# Side-chain changes in a helical minibinder against a phosphoesterase

The target was a phosphoesterase from Bacteria candidate phyla: MKIGLISDTHDNLEACQKACEAFFDEDVKIVLHAGDFVAPFIVPVFAKARLKLIAVYGNNDGEKIYLKERFEEAGFELHSGPYELKIGERSICMMHEPRCLESLIKAGTYDLILYGHTHKVDIYEEGTLVINPGEACGYLTGKPTCAVVELDDMSGRIVEL

The starting binder had 63 residues: QEEARRREEELRRRLEELERRVYLNFYQNGRSRRARREWIREFREVLRELEEFRREQRRRRQQ

Two binder helices lay across a hydrophobic patch formed by target Ala39, Pro40, Phe41 and Tyr66. Around it stood charged target residues, with Asp11 and Glu14 toward one end and Glu63, Glu69 and Arg70 toward the other. All structures and effects on binding here were computational judgments, and none was measured.

## Arg36His and Phe43Met

The predicted outcome was a loss of binding. On the binder's second helix, His36 touched target Leu13 but gave up arginine's salt bridge to target Glu14. Met43 kept the contacts with target Ala39, Pro40 and Phe41 but no longer reached Tyr66, from which binder Leu47 and Leu50 also parted. Poorer coverage of that tyrosine may explain the loss, and the start remained the running best.

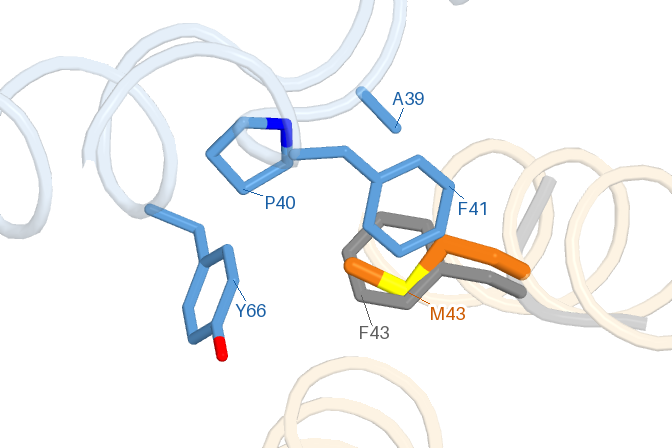
Phe43Met beside target Ala39, Pro40, Phe41 and Tyr66, with the old side chain gray, the new one orange and target residues blue. These views use one predicted model apiece and draw its polar contacts as dashes; only those that persist from model to model count as bonds in the text.

## Glu19Asp, Phe26Ile, Arg44Asp and Arg54Lys

Under these changes, the modelled interface became much weaker, and the binder could not be placed reliably. Binder Glu19 had hydrogen-bonded to target Tyr66 and paired with Arg70, which a shorter aspartate might struggle to do. Binder Asp44 also put an acid where arginine had paired with target Asp11. Neither suspect was tested alone.

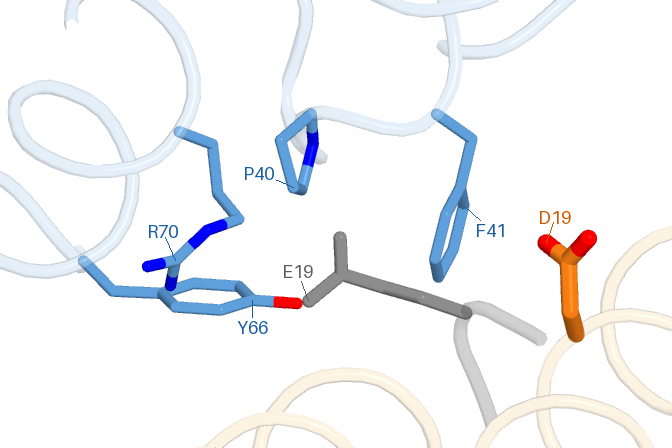
Glu19Asp with target Pro40, Phe41, Tyr66 and Arg70.

## Arg12Ser, Leu15Arg, Leu18Ile and Leu47Ala

Once these were introduced, the design became a far weaker predicted binder, with no dependable position on the target. Binder Arg12, Leu15 and Leu47 had all rested against target Tyr66, and Arg12 had paired with Glu69. Shrinking two of them and charging the third plausibly stripped away the ring's nonpolar surroundings.

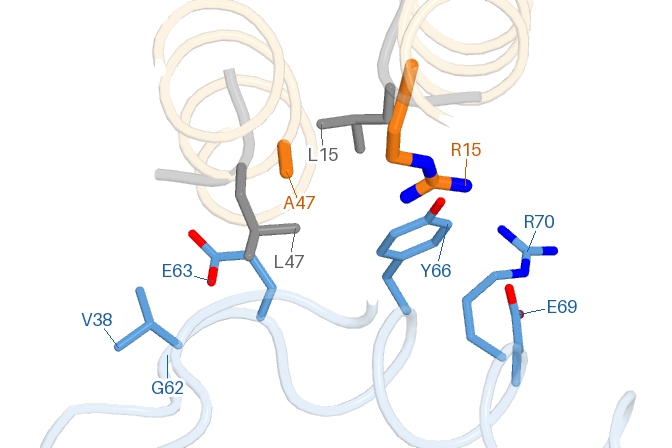
Leu47Ala and Leu15Arg near target Glu63, Tyr66, Glu69 and Arg70.

## Leu15Asn and Tyr27Gln

For the binder carrying this pair, predicted association was strongly disfavored relative to the running best. Asn15 still touched target Tyr66, though with a polar amide in place of a hydrocarbon. At the far end of the first helix, Tyr27 had lain against target Val45 and Lys48, whereas Gln27 only grazed the lysine. Both changes probably reduced hydrophobic burial.

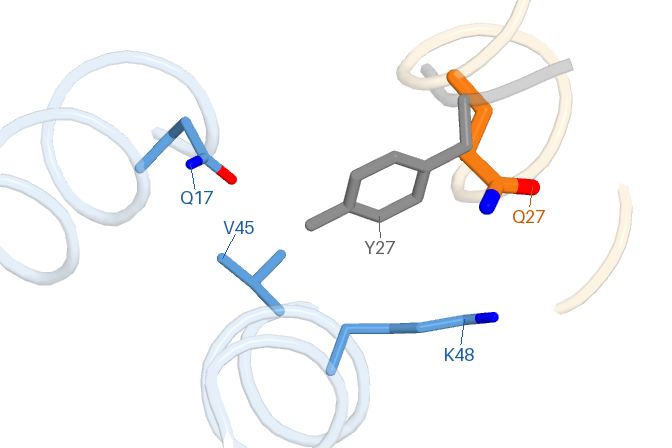
Tyr27Gln with target Gln17, Val45 and Lys48.

## Phe26Gly, Arg44His, Glu51Tyr and Arg54Tyr

The computed outcome was a large loss of binding, with no trustworthy complex. Glycine removed the binder ring that had covered target Leu13, Glu14 and Gln17, and it also tends to destabilize helices. The arginines at binder positions 44 and 54 had formed salt bridges to target Asp11 and Glu63, respectively. Any of these removals could have contributed.

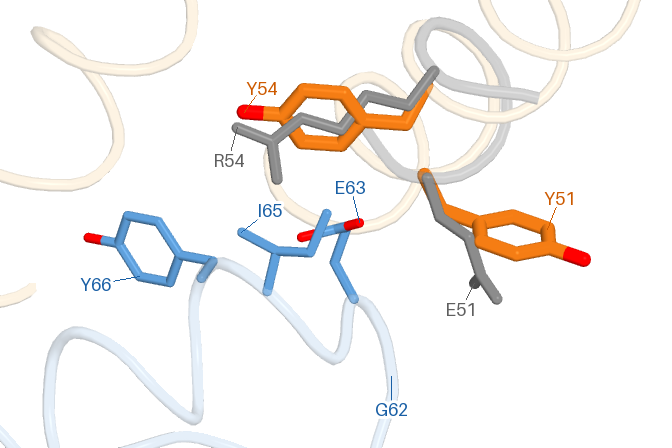
Arg54Tyr and Glu51Tyr, overlaid on the earlier design's pose, near target Gly62, Glu63, Ile65 and Tyr66.

## Leu18Asp, Val22Trp, Tyr27Trp and Arg44Lys

Under this set, the predicted interface became much weaker, and its geometry was uncertain. Binder Val22 had sat against target Phe41, with Leu18 at the fringe of the same ring. A bulky tryptophan and an aspartate may have crowded that hydrophobic spot and brought charge too close, although the changes at 27 and 44 could also have mattered.

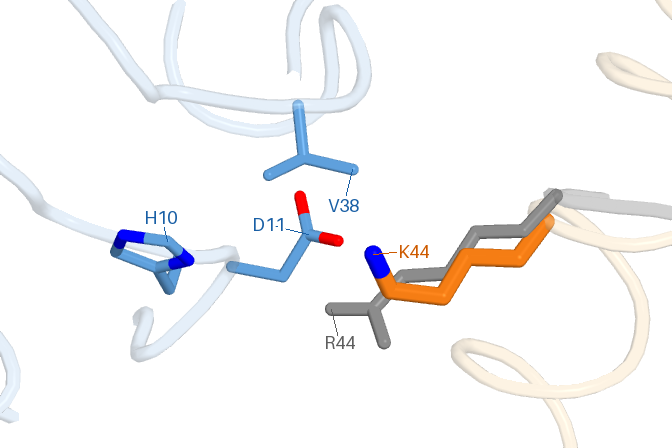
Arg44Lys, overlaid on the earlier design's pose, with target His10, Asp11 and Val38.

## Glu19Val and Arg36Met

With these in place, the design became a far weaker binder in the prediction and had no convincing placement. Valine could not reproduce binder Glu19's hydrogen bond to target Tyr66 or its salt bridge to Arg70, and its branched shape suits helices less well. Methionine likewise could not pair with target Glu14. This variant alone could not separate the two effects.

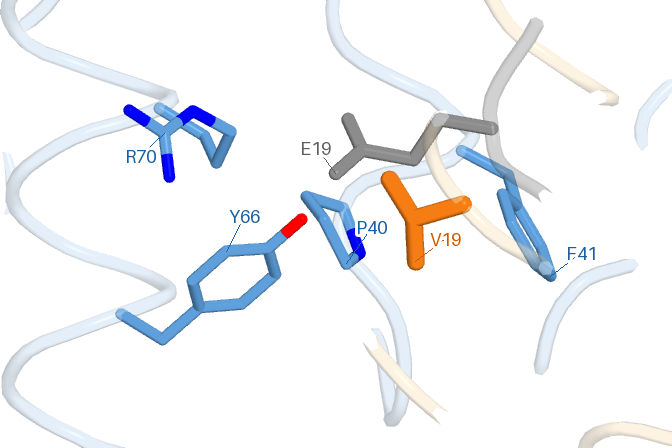
Glu19Val with target Pro40, Phe41, Tyr66 and Arg70.

## Phe43Glu and Arg54Lys

Modelled association for this variant was heavily disfavored against the running best, and no reliable arrangement emerged. Binder Phe43 had occupied the middle of the patch formed by target Ala39, Pro40, Phe41 and Tyr66. Burying a carboxylate there seemed a likelier problem than Lys54, which kept a positive charge available for target Glu63.

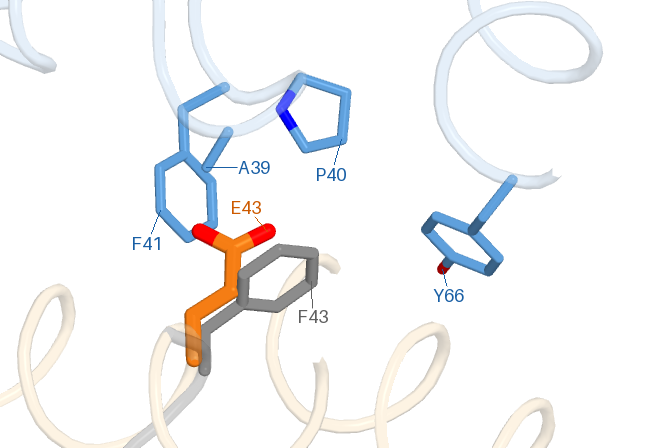
Phe43Glu, overlaid on the earlier design's pose, with target Ala39, Pro40, Phe41 and Tyr66.

## Glu16Arg, Tyr27Phe, Arg36Met and Leu47Tyr

The predicted outcome was a gain in binding, and this variant became the running best. Binder Leu47 had touched target Glu63 and Tyr66. Tyr47 instead lay against Ala39, Gly62 and Glu63 and hydrogen-bonded to the target backbone at Val38 and Glu63, a good use of a ring with a polar tip.

Binder Arg16 traded glutamate's salt bridge to target Arg70 for one to Glu73 and added a backbone hydrogen bond with Tyr66, despite sitting near Arg70's like charge. Binder Phe27 kept the contacts with target Val45 and Lys48, while Met36 had no steady partner. The credit belonged to the set, but tolerance of Arg36Met here pointed to Glu19Val as the earlier liability.

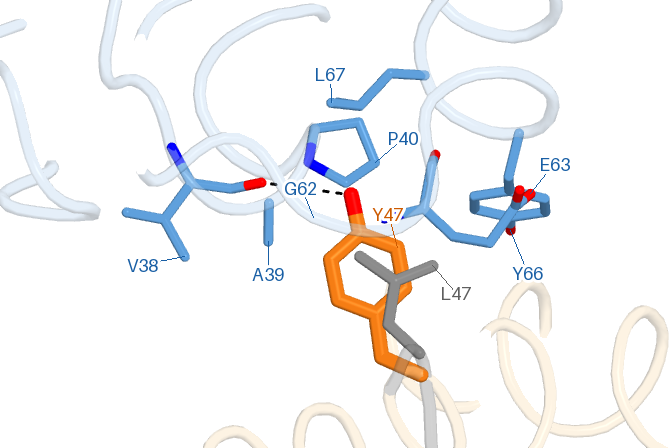
Leu47Tyr with target Val38, Ala39, Gly62, Glu63 and Tyr66.

## Glu19Phe, Phe26Leu, Leu50Phe and Glu51Asp

Under these changes, the computed interface became much weaker, and the binder's position was unresolved. Phenylalanine at binder position 19 offered nonpolar surface but no polar partner for target Tyr66 or Arg70. Leu26 offered less area to target Leu13, Glu14 and Gln17, and the other changes altered the binder's face toward target Glu63. The cause could not be narrowed further.

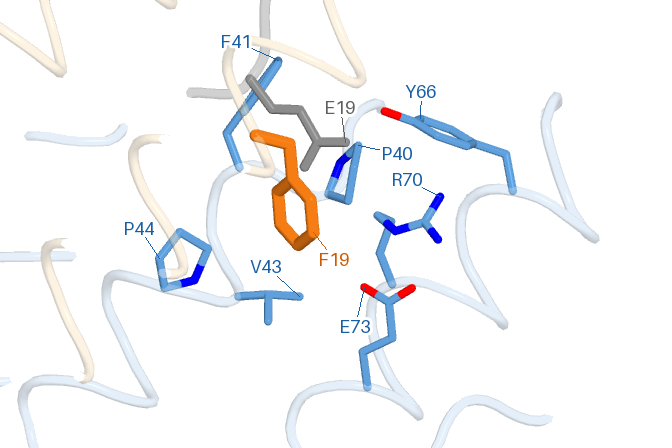
Glu19Phe with target Pro40, Phe41, Tyr66 and Arg70.

## Tyr23Glu and Ile40Met

Once these were introduced, the design became a tighter predicted binder and replaced the running best. Binder Ile40 had touched target Phe41, and the longer, flexible Met40 reached Leu13 as well. Glu23 kept tyrosine's contact with target Pro44, so a ring seemed unnecessary there. Binder Glu19 also regained target Pro40, and Phe26 picked up Val45, suggesting a snugger overall fit.

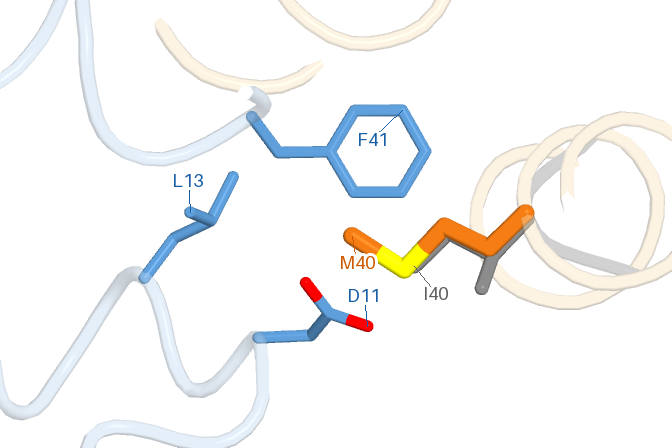
Ile40Met with target Asp11, Leu13 and Phe41.

## Arg12Lys, Leu15Met, Met40Lys and Tyr47Met

For the binder carrying these, predicted association was on par with the running best, which was retained. Lys12 kept the salt bridge to target Glu69 and touched Tyr66, as did Met15. Binder Lys40 lost target Leu13 but hydrogen-bonded to the Asp11 backbone. Binder Met47 gave up target Ala39 and the Val38 hydrogen bond while reaching Leu67. Gains and losses may have cancelled.

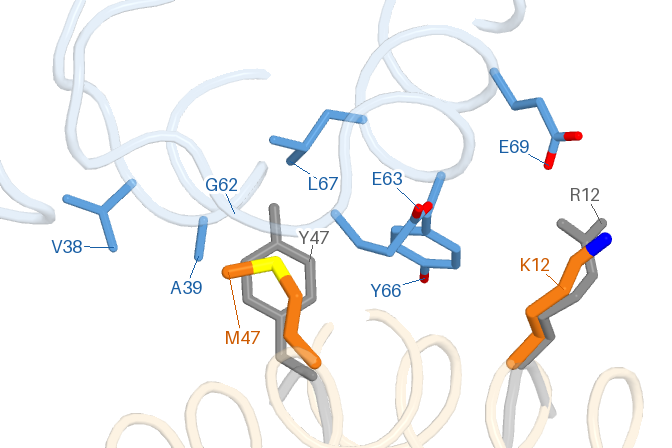
Tyr47Met and Arg12Lys near target Val38, Glu63, Tyr66, Leu67 and Glu69.

## Phe26Met and Leu50Gln

The expected outcome was a large loss of binding, and the complex could not be modelled with confidence. Binder Phe26 had spanned target Leu13, Glu14, Gln17 and Val45, a surface that a flexible methionine may cover less well than a flat ring. Gln50 simultaneously replaced a leucine that had rested against target Glu63, so the blame could not be assigned.

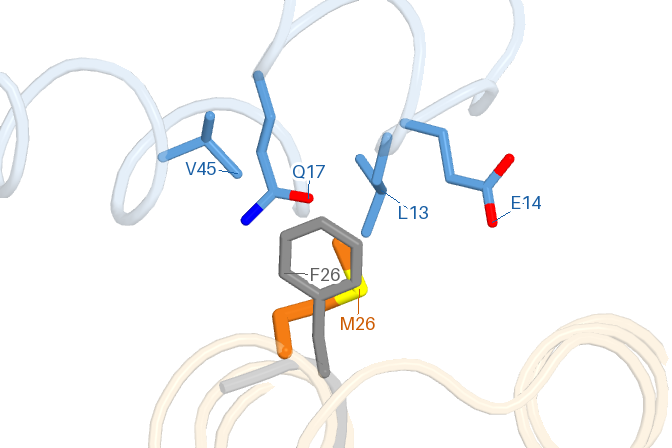
Phe26Met with target Leu13, Glu14, Gln17 and Val45.

## Val22Thr, Glu23Trp, Met40Leu and Phe43Trp

Under this combination, the predicted interface became much weaker, although many contacts survived. Binder Thr22 still met target Phe41, Trp23 met Pro44, and Leu40 exchanged Leu13 for Asp11. Binder Trp43 kept the central patch and added target Leu67. However, binder Arg16 and Tyr47 lost their backbone hydrogen bonds with target Tyr66 and Val38. The added bulk may have shifted the helices, but the contacts did not fully explain so large a drop.

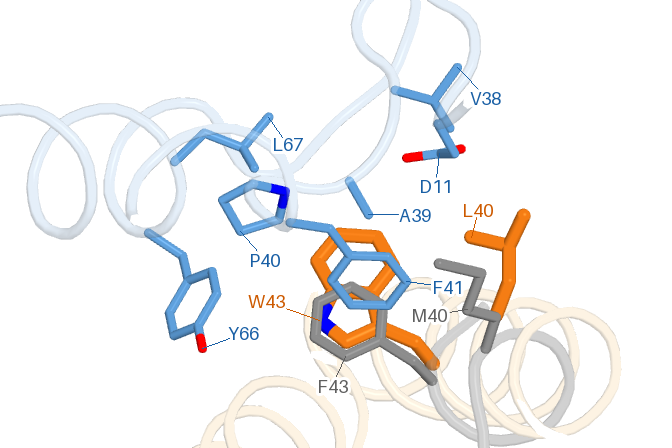
Phe43Trp and Met40Leu near target Asp11, Ala39, Pro40, Phe41, Tyr66 and Leu67.

## Arg12Lys, Leu24Val, Met36Glu and Arg44Tyr

With these introduced, the design became a tighter binder in the model and took over as the running best. Binder Arg44 had by then kept only a marginal contact with target Asp11. Tyr44 hydrogen-bonded to that aspartate and laid its ring against Phe41, suiting the boundary between polar and hydrophobic surface. Binder Lys12 added target Tyr66 while holding Glu69, and Val24 and Glu36 made little or no contact. Tyr44 was a plausible main contributor, though it was never isolated.

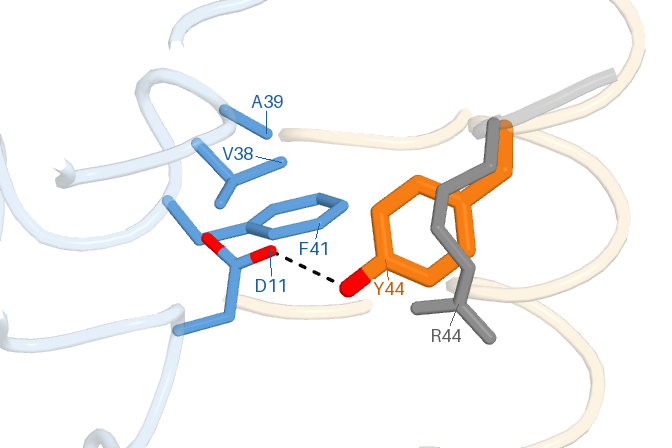
Arg44Tyr with target Asp11, Val38, Ala39 and Phe41.

## Val22Ile and Arg33Lys

Computed association for this variant was about level with the running best, so neither change was kept. Binder Ile22 touched target Phe41 as valine had, and Lys33 preserved the salt bridge to target Glu14. Each retained the chemistry of its position without finding a new partner.

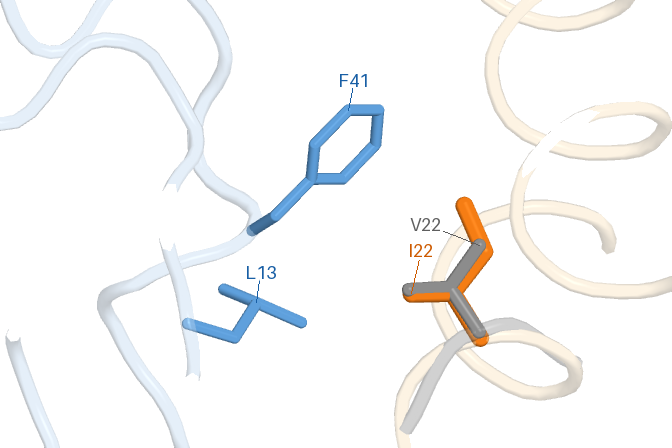
Val22Ile with target Leu13 and Phe41.

## Arg16Gln, Glu23Pro, Arg31Ala and Tyr44Asp

The predicted outcome was a severe loss of binding, with no credible placement. In the running best, binder Arg16, Glu23 and the loop residue Arg31 formed salt bridges to target Glu73, Lys48 and Glu14, respectively, and none of their replacements carried a charge. Proline probably also disrupted the first helix, while binder Asp44 risked repelling target Asp11.

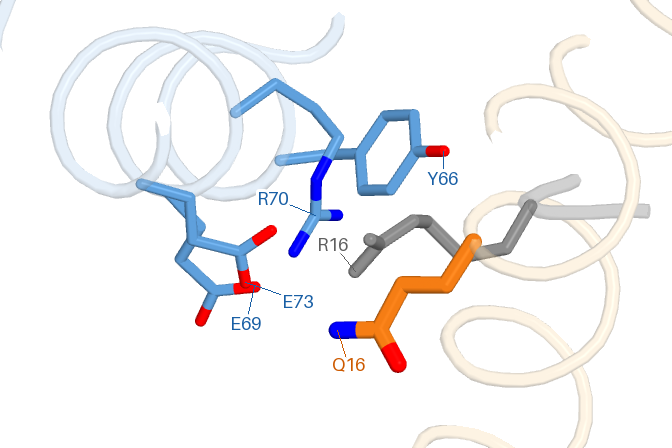
Arg16Gln with target Tyr66, Glu69, Arg70 and Glu73.

## Arg16Leu, Phe26Met, Arg31Tyr and Phe43Met

Under these changes, the modelled interface became much weaker, and the binding mode was left uncertain. The binder lost the arginines that had paired with target Glu73 and Glu14, along with the rings beside target Leu13 and Phe41. Both methionine changes had appeared in earlier losing variants, which suggested a preference for phenylalanine without proving it.

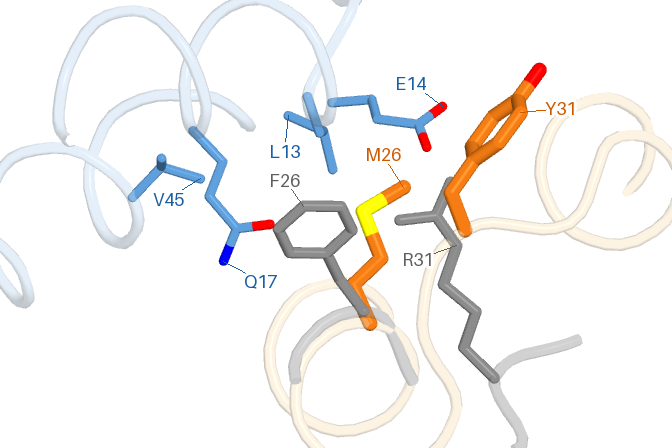
Phe26Met and Arg31Tyr, overlaid on the earlier design's pose, near target Leu13, Glu14, Gln17 and Val45.

## The overall best design

The best design carried Arg12Lys, Glu16Arg, Tyr23Glu, Leu24Val, Tyr27Phe, Arg36Glu, Ile40Met, Arg44Tyr and Leu47Tyr. It was predicted to bind far better than the start, with a confidently modelled interface.

Its sequence was: QEEARRREEELKRRLRELERRVEVNFFQNGRSRRAEREWMREFYEVYRELEEFRREQRRRRQQ

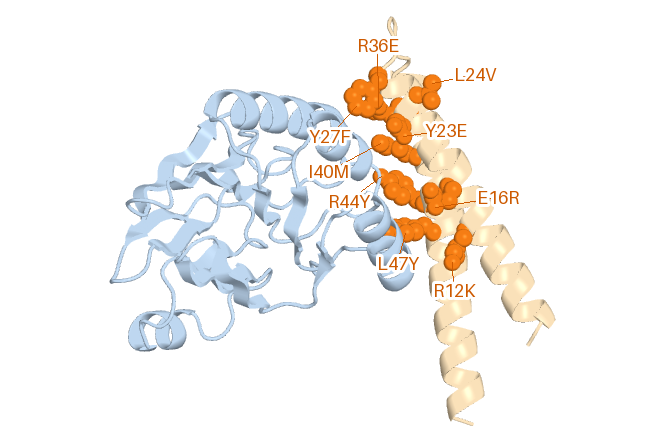
The whole final complex, with the target pale blue, the binder pale orange and side chains that differ from the start as orange spheres.

## What this target wants from a binder

The predictions favored a hydrophobic center with well-matched polar edges. Binder Phe43 covered target Ala39, Pro40, Phe41 and Tyr66, Phe26 covered the Leu13 region, and Glu19 engaged Tyr66 and Arg70. Every variant that replaced one of these three fared worse, though always alongside other changes.

Around them, the models favored leucine or methionine at binder position 15, valine or isoleucine at 22, phenylalanine at 27, methionine at 40 and leucine at 50. Tyrosines at 44 and 47 combined ring contact with hydrogen bonds to target Asp11 and the Val38 backbone, although a variant with Met47 and Lys40 held level.

At the rim, the favored design placed positive binder residues at 12, 16 and 54 against target Glu69, Glu73 and Glu63, and at 31 and 33 against Glu14. Binder Glu23 paired with target Lys48, while the original salt bridge from binder position 36 appeared dispensable.

The predictions argued against charge in the central patch, an acid facing target Asp11, tryptophans crowded around target Phe41, and glycine or proline within the binder's helices.